The binder covered a surface of a 3CxxC-type domain-containing protein from Protostomia where three features met: the start of a helix near the amino terminus, a strand bearing arginine and cysteine, and a loop rich in methionine and aromatic residues. Every verdict on binding here came from scoring the interface of a predicted structure, so neither structures nor outcomes were measured.

Target sequence: MIGMEAVWYGEFLRLFQRYPQRWHLIPSGSRPGGNHWEEFRDGAKVRFCCQDCGHGWTSMKGRVMFWFFLDVFLSEGWILFQLFGQRCLKCNTNQFENAMWYPEEVVKVMTNVCNRMAEVYYGFPQCPQRSARRPGRPRNPHNRDLCQACFEGVCNER

Starting binder, 64 residues: MTREEKLLEKYGFYAIYLIEFYEEYKRTGSPYALDMFSFLIEALDGDSDITDEESVDKFFNMFS

Predicted structure:
């Protein structure tokens, strides 16, 4: 999967190395089981391109979900994450294309989840969630039928 | 330094995707690989002149 996991992992390493417990970042295709996971979602402007026809589009509805948990007994922290896709309008396929994220948005998102994690487990003061770094008004309306995040109930937009 | 090492030094983990899309484009001519390569250069460097094979090769050869 070309979901840019290495880029997300790079920012994770930079931000999470300062904590006493060992933290892990793992891609996930779904919400993990159990009641102990903290949930965090964020979004940004992203680029898509259809692998079948080459149609490209920019969306303000790039979505990512994180689930994190600090296992105090094992001194291990776990962060699972899912990057959400969109279907190509022109090809009418069931395949969700993977989003390409701008570097500053990956930094913003990883900073936000790190700050939330630090608030929850390390007692730091609540930080305001940083907003998307790339402004824009897409010319096309958001199509919920093409959006994986809407299909899975994690997109707060129509 | 190799081309890959130069790209990694300048672009970090994004270099992995630049190389992957370059190789896919050279192998297949994929419009997808071209669009994604062009997008990454725009996102990383602020603009992109990437429109065809000549411009892709010119960019990549700067790191030879």
């Amino acid at each position: 999967m070309i979901g840019m996991e290495a880029v997300w992992y790079g920012e994770f390493l930079r931000l999470f190395q300062r904590y006493p417990q060992r933290w892990h970042l793992i891609p996930s295709g779904s919400r993990p089981g159990g009641n102990h996971w903290e949930e965090f979602r964020d979004g940004a402007k992203v680029r898509f391109c259809c692998q079948d026809c080459g149609h490209g589009w920019t969306s303000m509805k790039g979505r990512v979900m994180f689930w994190f948990f600090l296992d105090v007994f094992l001194s291990e922290g776990w962060i699972l994450f899912q990057l959400f896709g969109q279907r190509c309008l022109k090809c009418n396929t069931n395949q969700f294309e993977n989003a390409m994220w701008y570097p500053e948005e990956v930094v913003k998102v990883m900073t936000n989840v790190c700050n939330r994690m630090a608030e929850v487990y390390y007692g730091f003061p609540q930080c305001p969630q940083r907003s998307a770094r790339r402004p824009g008004r897409p010319r096309n309306p958001h199509n919920r039928d093409l959006c994986q995040a809407c299909f899975e109930g994690v997109c707060n937009e129509r | 330094m190799t081309r890959e090492e130069k790209l990694l030094e300048k672009y970090g983990f994004y270099a992995i995707y630049l190389i992957e899309f370059y190789e896919e484009y050279k192998r297949t001519g994929s419009p997808y690989a071209l669009d994604m390569f062009s997008f990454l250069i725009e996102a990383l460097d602020g603009d992109s002149d990437i429109t065809d094979e000549e411009s892709v090769d010119k960019f990549f050869n700067m790191f030879s």

The binder initially met this surface with two helices. From helix 2, F13, Y14 and Y17 gathered around target V7, while F21 touched target M100. From helix 3, Y32 lay against target C49 and Q51, D35 formed a salt bridge with target R47, and M36, F39, L40, A43 and L44 covered the region from target M100 to P103. Each round changed the best binder so far, called the baseline.

Round 1 combined Y32N and F39L, and came out far behind in the prediction. Binder Y32 had rested on target C49 and Q51, and binder F39 on target R47, M100 and Y102. The variant could not be placed reliably on the target. Removing two broad rings probably cost too much packing surface, although their separate shares were unknown.

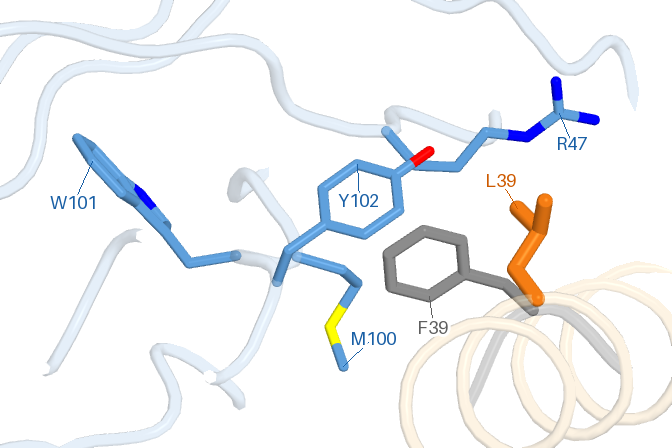
F39L is shown with the variant laid onto the earlier design's pose, the old side chain in gray, the new in orange, and target R47, M100, W101 and Y102 in blue. In every panel, a dashed line is a polar contact in that particular model; only those that persist from model to model count as bonds in the text.

Round 2 tried T51I, which was inferior by the score. Neither threonine nor isoleucine kept a consistent contact with the target from this binder loop, so the interface did not explain the loss.

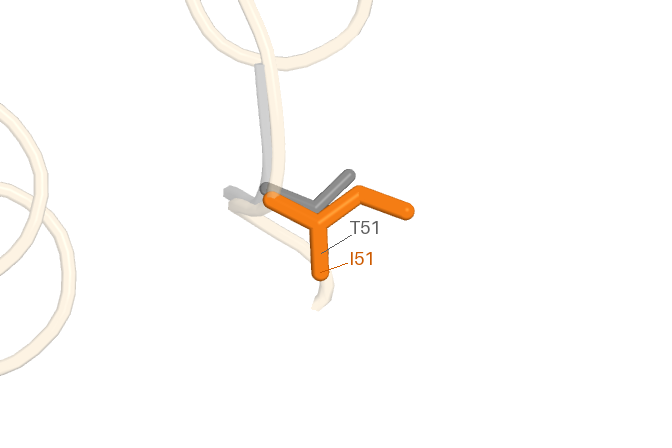
T51I is shown with no target residue near enough to draw.

Round 3 paired Y17E with E20S and was predicted to be very harmful. Binder Y17 had packed against target M4, A6 and V7 while hydrogen bonding to the backbone of target E5 and A6, whereas binder E20 had no regular partner. No dependable binding arrangement emerged. The tyrosine was the likelier loss, since glutamate offers a charge but no ring to cover a nonpolar patch. The starting design remained the baseline.

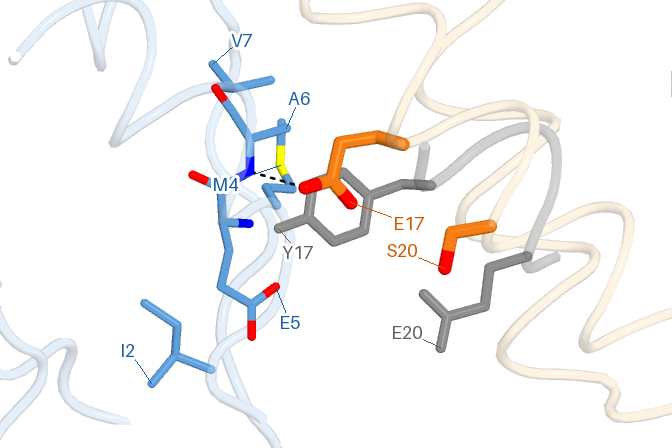
Y17E and E20S are shown with target I2, M4, E5, A6 and V7.

Round 4 introduced F13N, M36Y and M62K, and came out ahead in the prediction, so all three were carried forward. Binder F13 had lain against target A6, V7 and G10; the smaller asparagine kept A6 and V7 and added a hydrogen bond to the A6 backbone. At binder position 36, methionine had touched target C49 and M100, whereas tyrosine spanned target M4 and M100. Position 62, in binder helix 4, made no lasting contact in either form.

Elsewhere, binder E42 gained a salt bridge to target R134, and binder P31 and A43 reached target G54 and P103, respectively. Binder Y14 lost its hydrogen bond to the backbone of target W101, and binder F21 and L40 left target M100. The new polar contacts may have outweighed these losses, but this round alone could not credit any one change.

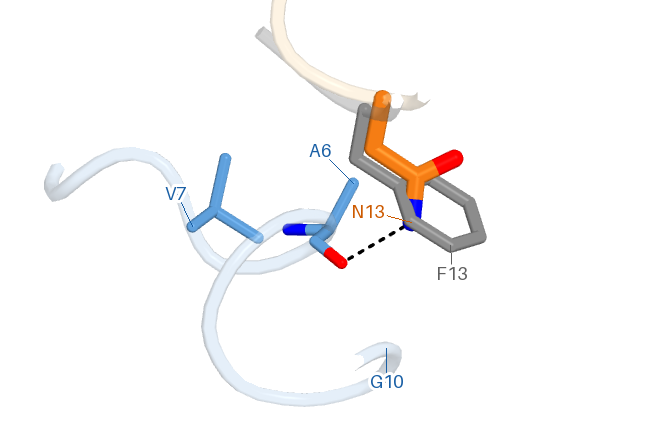
F13N is shown with target A6, V7 and G10.

Round 5 made E20L, Y32L and F39Y, which together were predicted to destabilize the complex greatly. In the baseline, binder E20 had no consistent partner, binder Y32 covered target C49 and Q51, and binder F39 sat among target R47, M100, W101 and Y102. The variant's placement was too uncertain to read new contacts. Losing the ring at position 32 or forcing a hydroxyl into the site at position 39 could each have contributed.

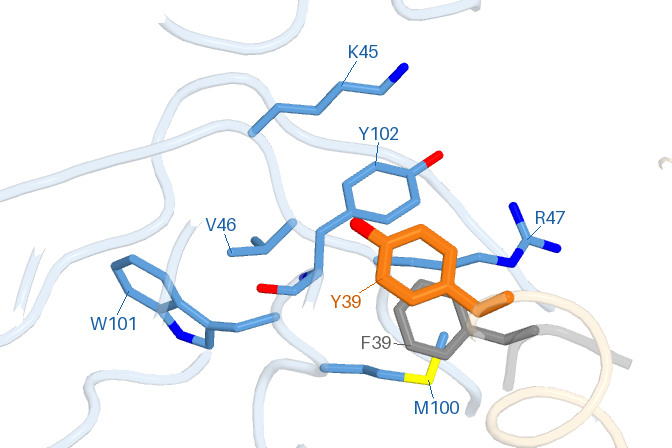
F39Y is shown with target K45, V46, R47, M100, W101 and Y102.

Round 6 tested F60W, which was superior by the score and joined the baseline. Neither ring engaged the target steadily from binder helix 4. The larger tryptophan may have improved the binder's own packing, but the contacts supplied no explanation.

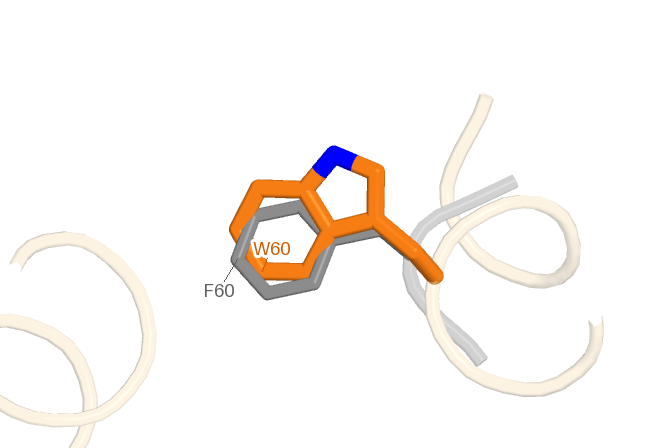
F60W is shown without target residues, none being close enough to draw.

Round 7 tried E42N, and the change was expected to hurt. The glutamate, in binder helix 3, had formed a salt bridge with target R134, while the shorter, neutral asparagine found no stable partner. Binder N13 also lost its packing against target A6, although binder Y17 and E20 picked up target M1. The simplest reading was that the charge pair had been useful and the new contacts did not replace it.

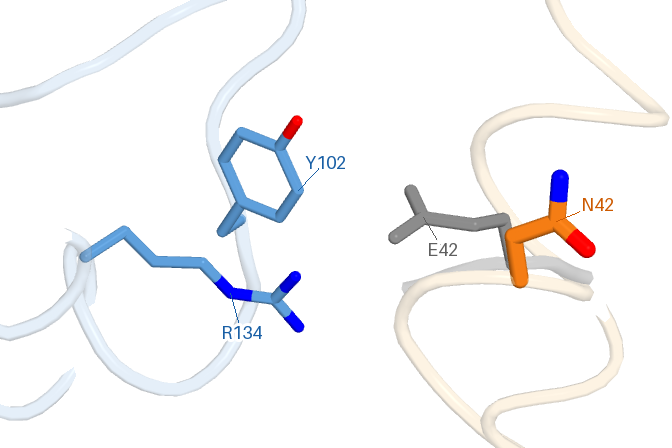
E42N is shown with target Y102 and R134.

Round 8 combined L40E and E42D, and was far inferior by the score. Binder L40 had only grazed target M4, and binder E42 had paired with target R134; the variant yielded no trustworthy model of the complex. Aspartate kept the charge with less reach, while glutamate at position 40 put a charge where a hydrophobic side chain may have supported the fold. Either could have mattered.

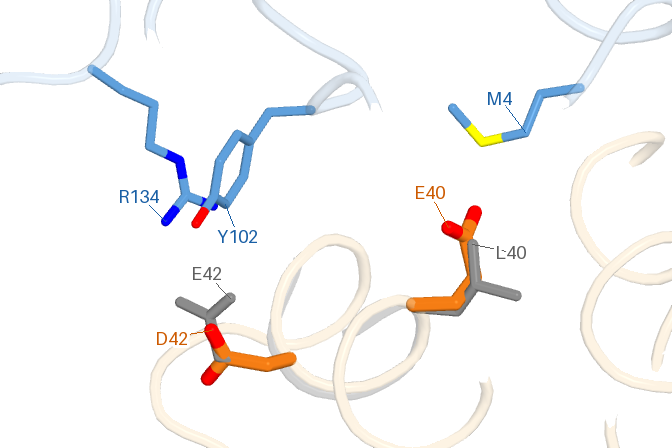
E42D and L40E are shown with target M4, Y102 and R134, the variant laid onto the earlier design's pose.

Round 9 brought together Y17Q, Y32R and E42P, and fell far behind in the prediction. Binder Q17 retained only target M4, giving up the tyrosine's other packing and its backbone hydrogen bonds. Binder P42 lost the salt bridge to target R134, and proline also tends to disrupt helices. Binder R32, however, kept target C49 and Q51, adding a hydrogen bond to Q51 and a salt bridge to target E97.

Nearby, binder N13 lost its hydrogen bond to target A6, binder Y36 traded target M4 for R47 and F48, and binder F21 regained target M100. The new contacts apparently could not offset the losses, and the value of the arginine itself remained unknown.

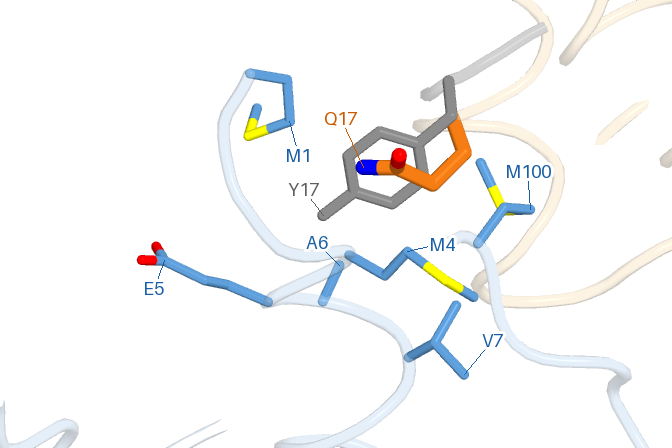
Y17Q is shown with target M1, M4, E5, A6, V7 and M100.

Round 10 tested S48D, which was predicted to be harmless but no real improvement, leaving the baseline as it was. Neither side chain held on to the target from this binder loop. Binder E42 gained a hydrogen bond to target Y102, a reminder that an extra modelled bond need not mean a better design.

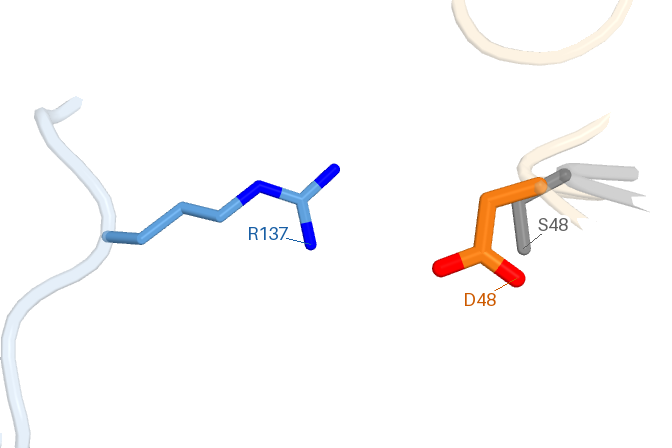
S48D is shown with target R137.

Round 11 made N13T, Y17M and Y32H, a set expected to hurt badly. Binder T13 merely brushed target V7 and lacked the asparagine's hydrogen bond. Binder M17 lay against target G3, M4, V7 and M100, but had no hydroxyl to bond with the backbone of target E5 and A6. Binder H32 kept target C49 and Q51 and added a hydrogen bond to the C49 backbone.

Binder Y36 also bonded to that backbone and touched target F48, and binder F21 reached target M100, while binder Y14 and Y36 both left target M4. The pattern suggested that gains along the strand did not make up for bonds lost at the target's helix, though no change was isolated.

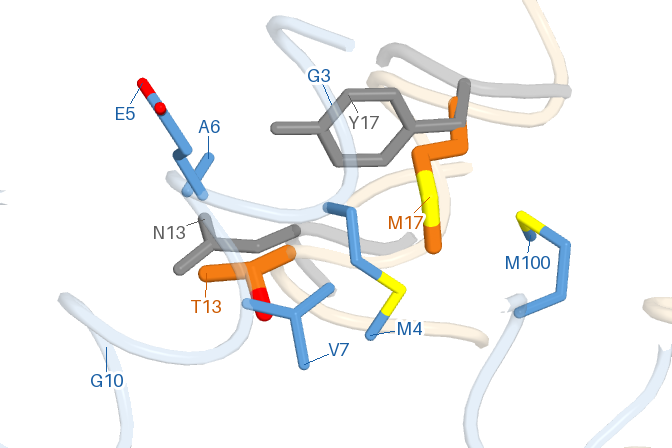
Y17M and N13T are shown with target G3, M4, E5, A6, V7, G10 and M100.

Round 12 tried Y17W alone, and it was predicted to destabilize the complex severely. Tyrosine had combined packing on target M4, A6 and V7 with bonds to the backbone of target E5 and A6; with tryptophan, the binder had no convincing position. An aromatic ring was therefore not enough. Backbone amides in a helix's first turn lack their usual partners, and tyrosine probably had the size and hydroxyl placement to satisfy them.

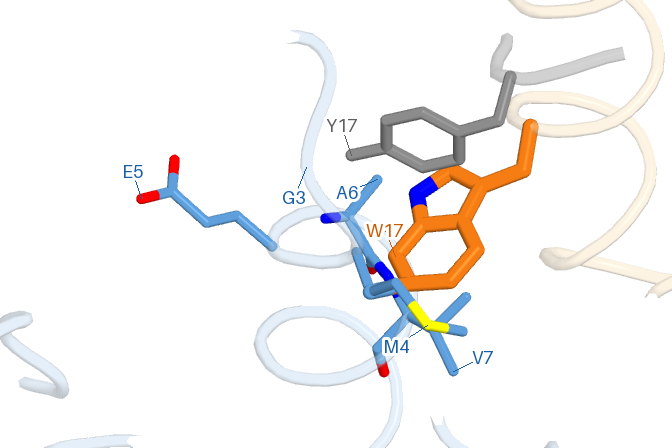
Y17W is shown with target G3, M4, E5, A6 and V7.

Round 13 paired E23K with E54K, which was predicted to be helpful, and both entered the baseline. These positions, in binder helices 2 and 4, had no persistent target contact before or after. Two charge reversals may have eased repulsion within the acidic binder, but the contacts did not account for the gain or distinguish the two changes.

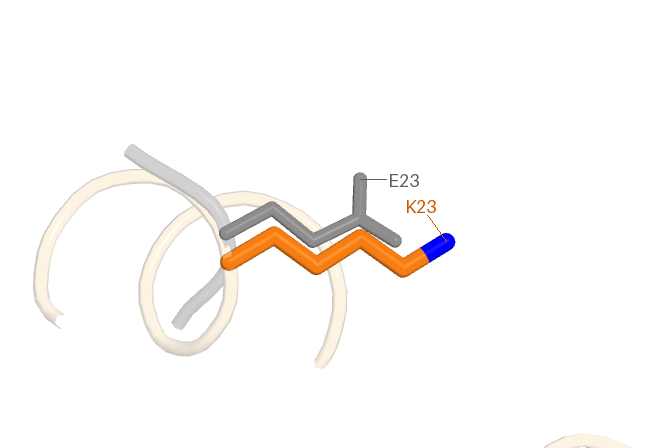
E23K is shown with no target residue within drawing distance.

Round 14 tested Y32L by itself, and it was much inferior by the score. Leucine still touched target C49 and Q51, and binder Y36 gained target M1, so the list of partners did not explain the drop. A flat ring with a polar tip may have covered this stretch of the target better than a short, branched chain. This change alone might also have accounted for the result of round 5, leaving F39Y unresolved.

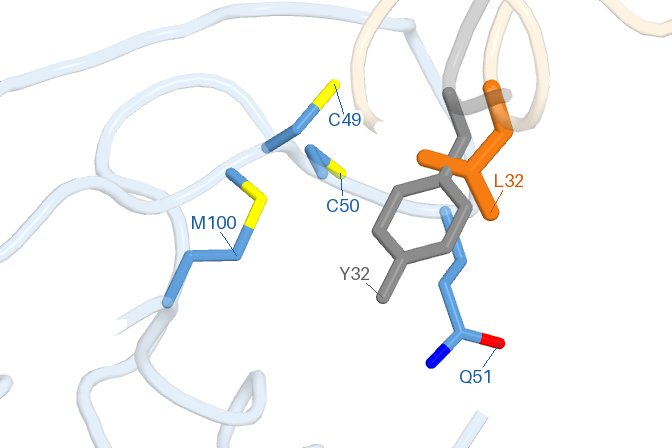
Y32L is shown with target C49, C50, Q51 and M100.

Round 15 made N13F, restoring the starting residue, and came out behind in the prediction. Phenylalanine covered target A6, V7 and G10 again but could not form the hydrogen bond to the A6 backbone. This isolated one part of round 4: in the current baseline, asparagine was preferred, probably because a well-placed bond was worth more than extra nonpolar surface.

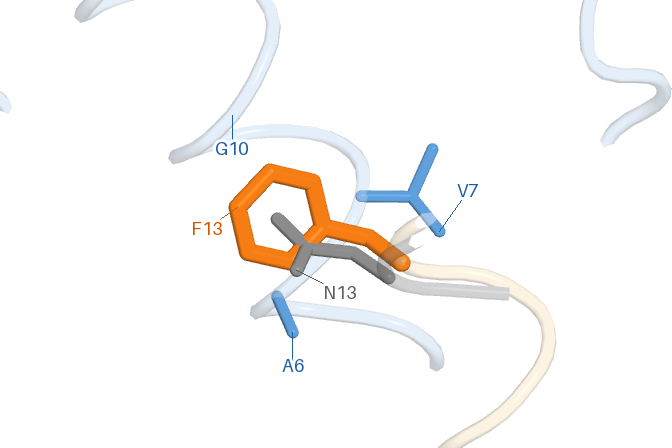
N13F is shown with target A6, V7 and G10.

Round 16 combined N13D and S55E, and was predicted to be strongly harmful. Binder D13 stayed against target A6 and V7 but lost the backbone hydrogen bond. Aspartate resembles asparagine in shape, yet its charged side chain cannot donate a hydrogen bond to a backbone carbonyl. That was a plausible cause, although S55E, in binder helix 4 and without a regular target contact in either form, could not be excluded.

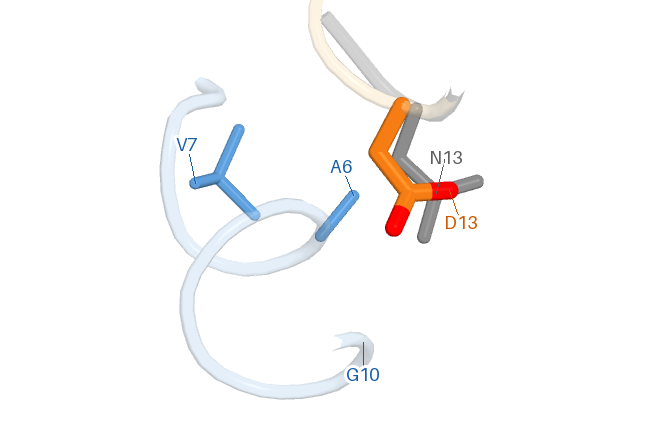
N13D is shown with target A6, V7 and G10.

The best design overall was the baseline set in round 13, carrying F13N, E23K, M36Y, E54K, F60W and M62K. It was far superior to the start by the score, and its interface was predicted with confidence.

Final binder sequence: MTREEKLLEKYGNYAIYLIEFYKEYKRTGSPYALDYFSFLIEALDGDSDITDEKSVDKFWNKFS

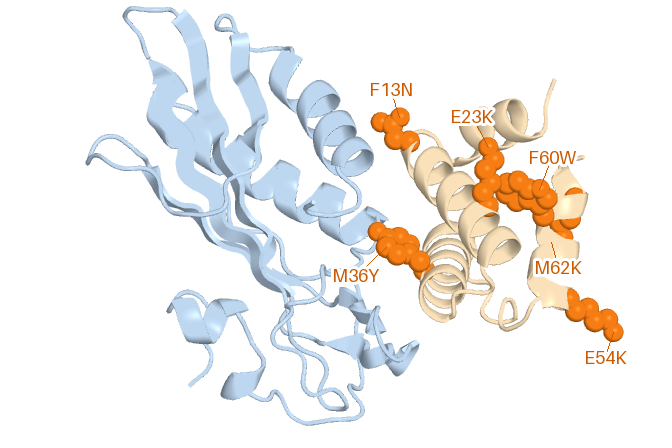
The whole final complex is shown with the target in pale blue, the binder in pale orange, and side chains that differ from the start as orange spheres.

Against the target's helix, the predictions favored side chains that both packed and bonded to backbone: asparagine at binder position 13 for target A6, and tyrosine at binder position 17 for target E5 and A6. Along binder helix 3, they favored tyrosine at position 32 over target C49 and Q51, and glutamate at position 42 opposite target R134. Binder Y14, Y36 and F39 supplied aromatic cover around target M4, V7 and M100 to P103, binder D35 paired with target R47, and binder A43 lay against target Y102, though none of these was tested alone. Away from the interface, the predictions preferred binder W60 and the K23 and K54 pair, for uncertain reasons. They argued against replacing binder Y17 or Y32, giving up the hydrogen bond at position 13, or removing the charge at position 42, even when the substitution brought new contacts elsewhere.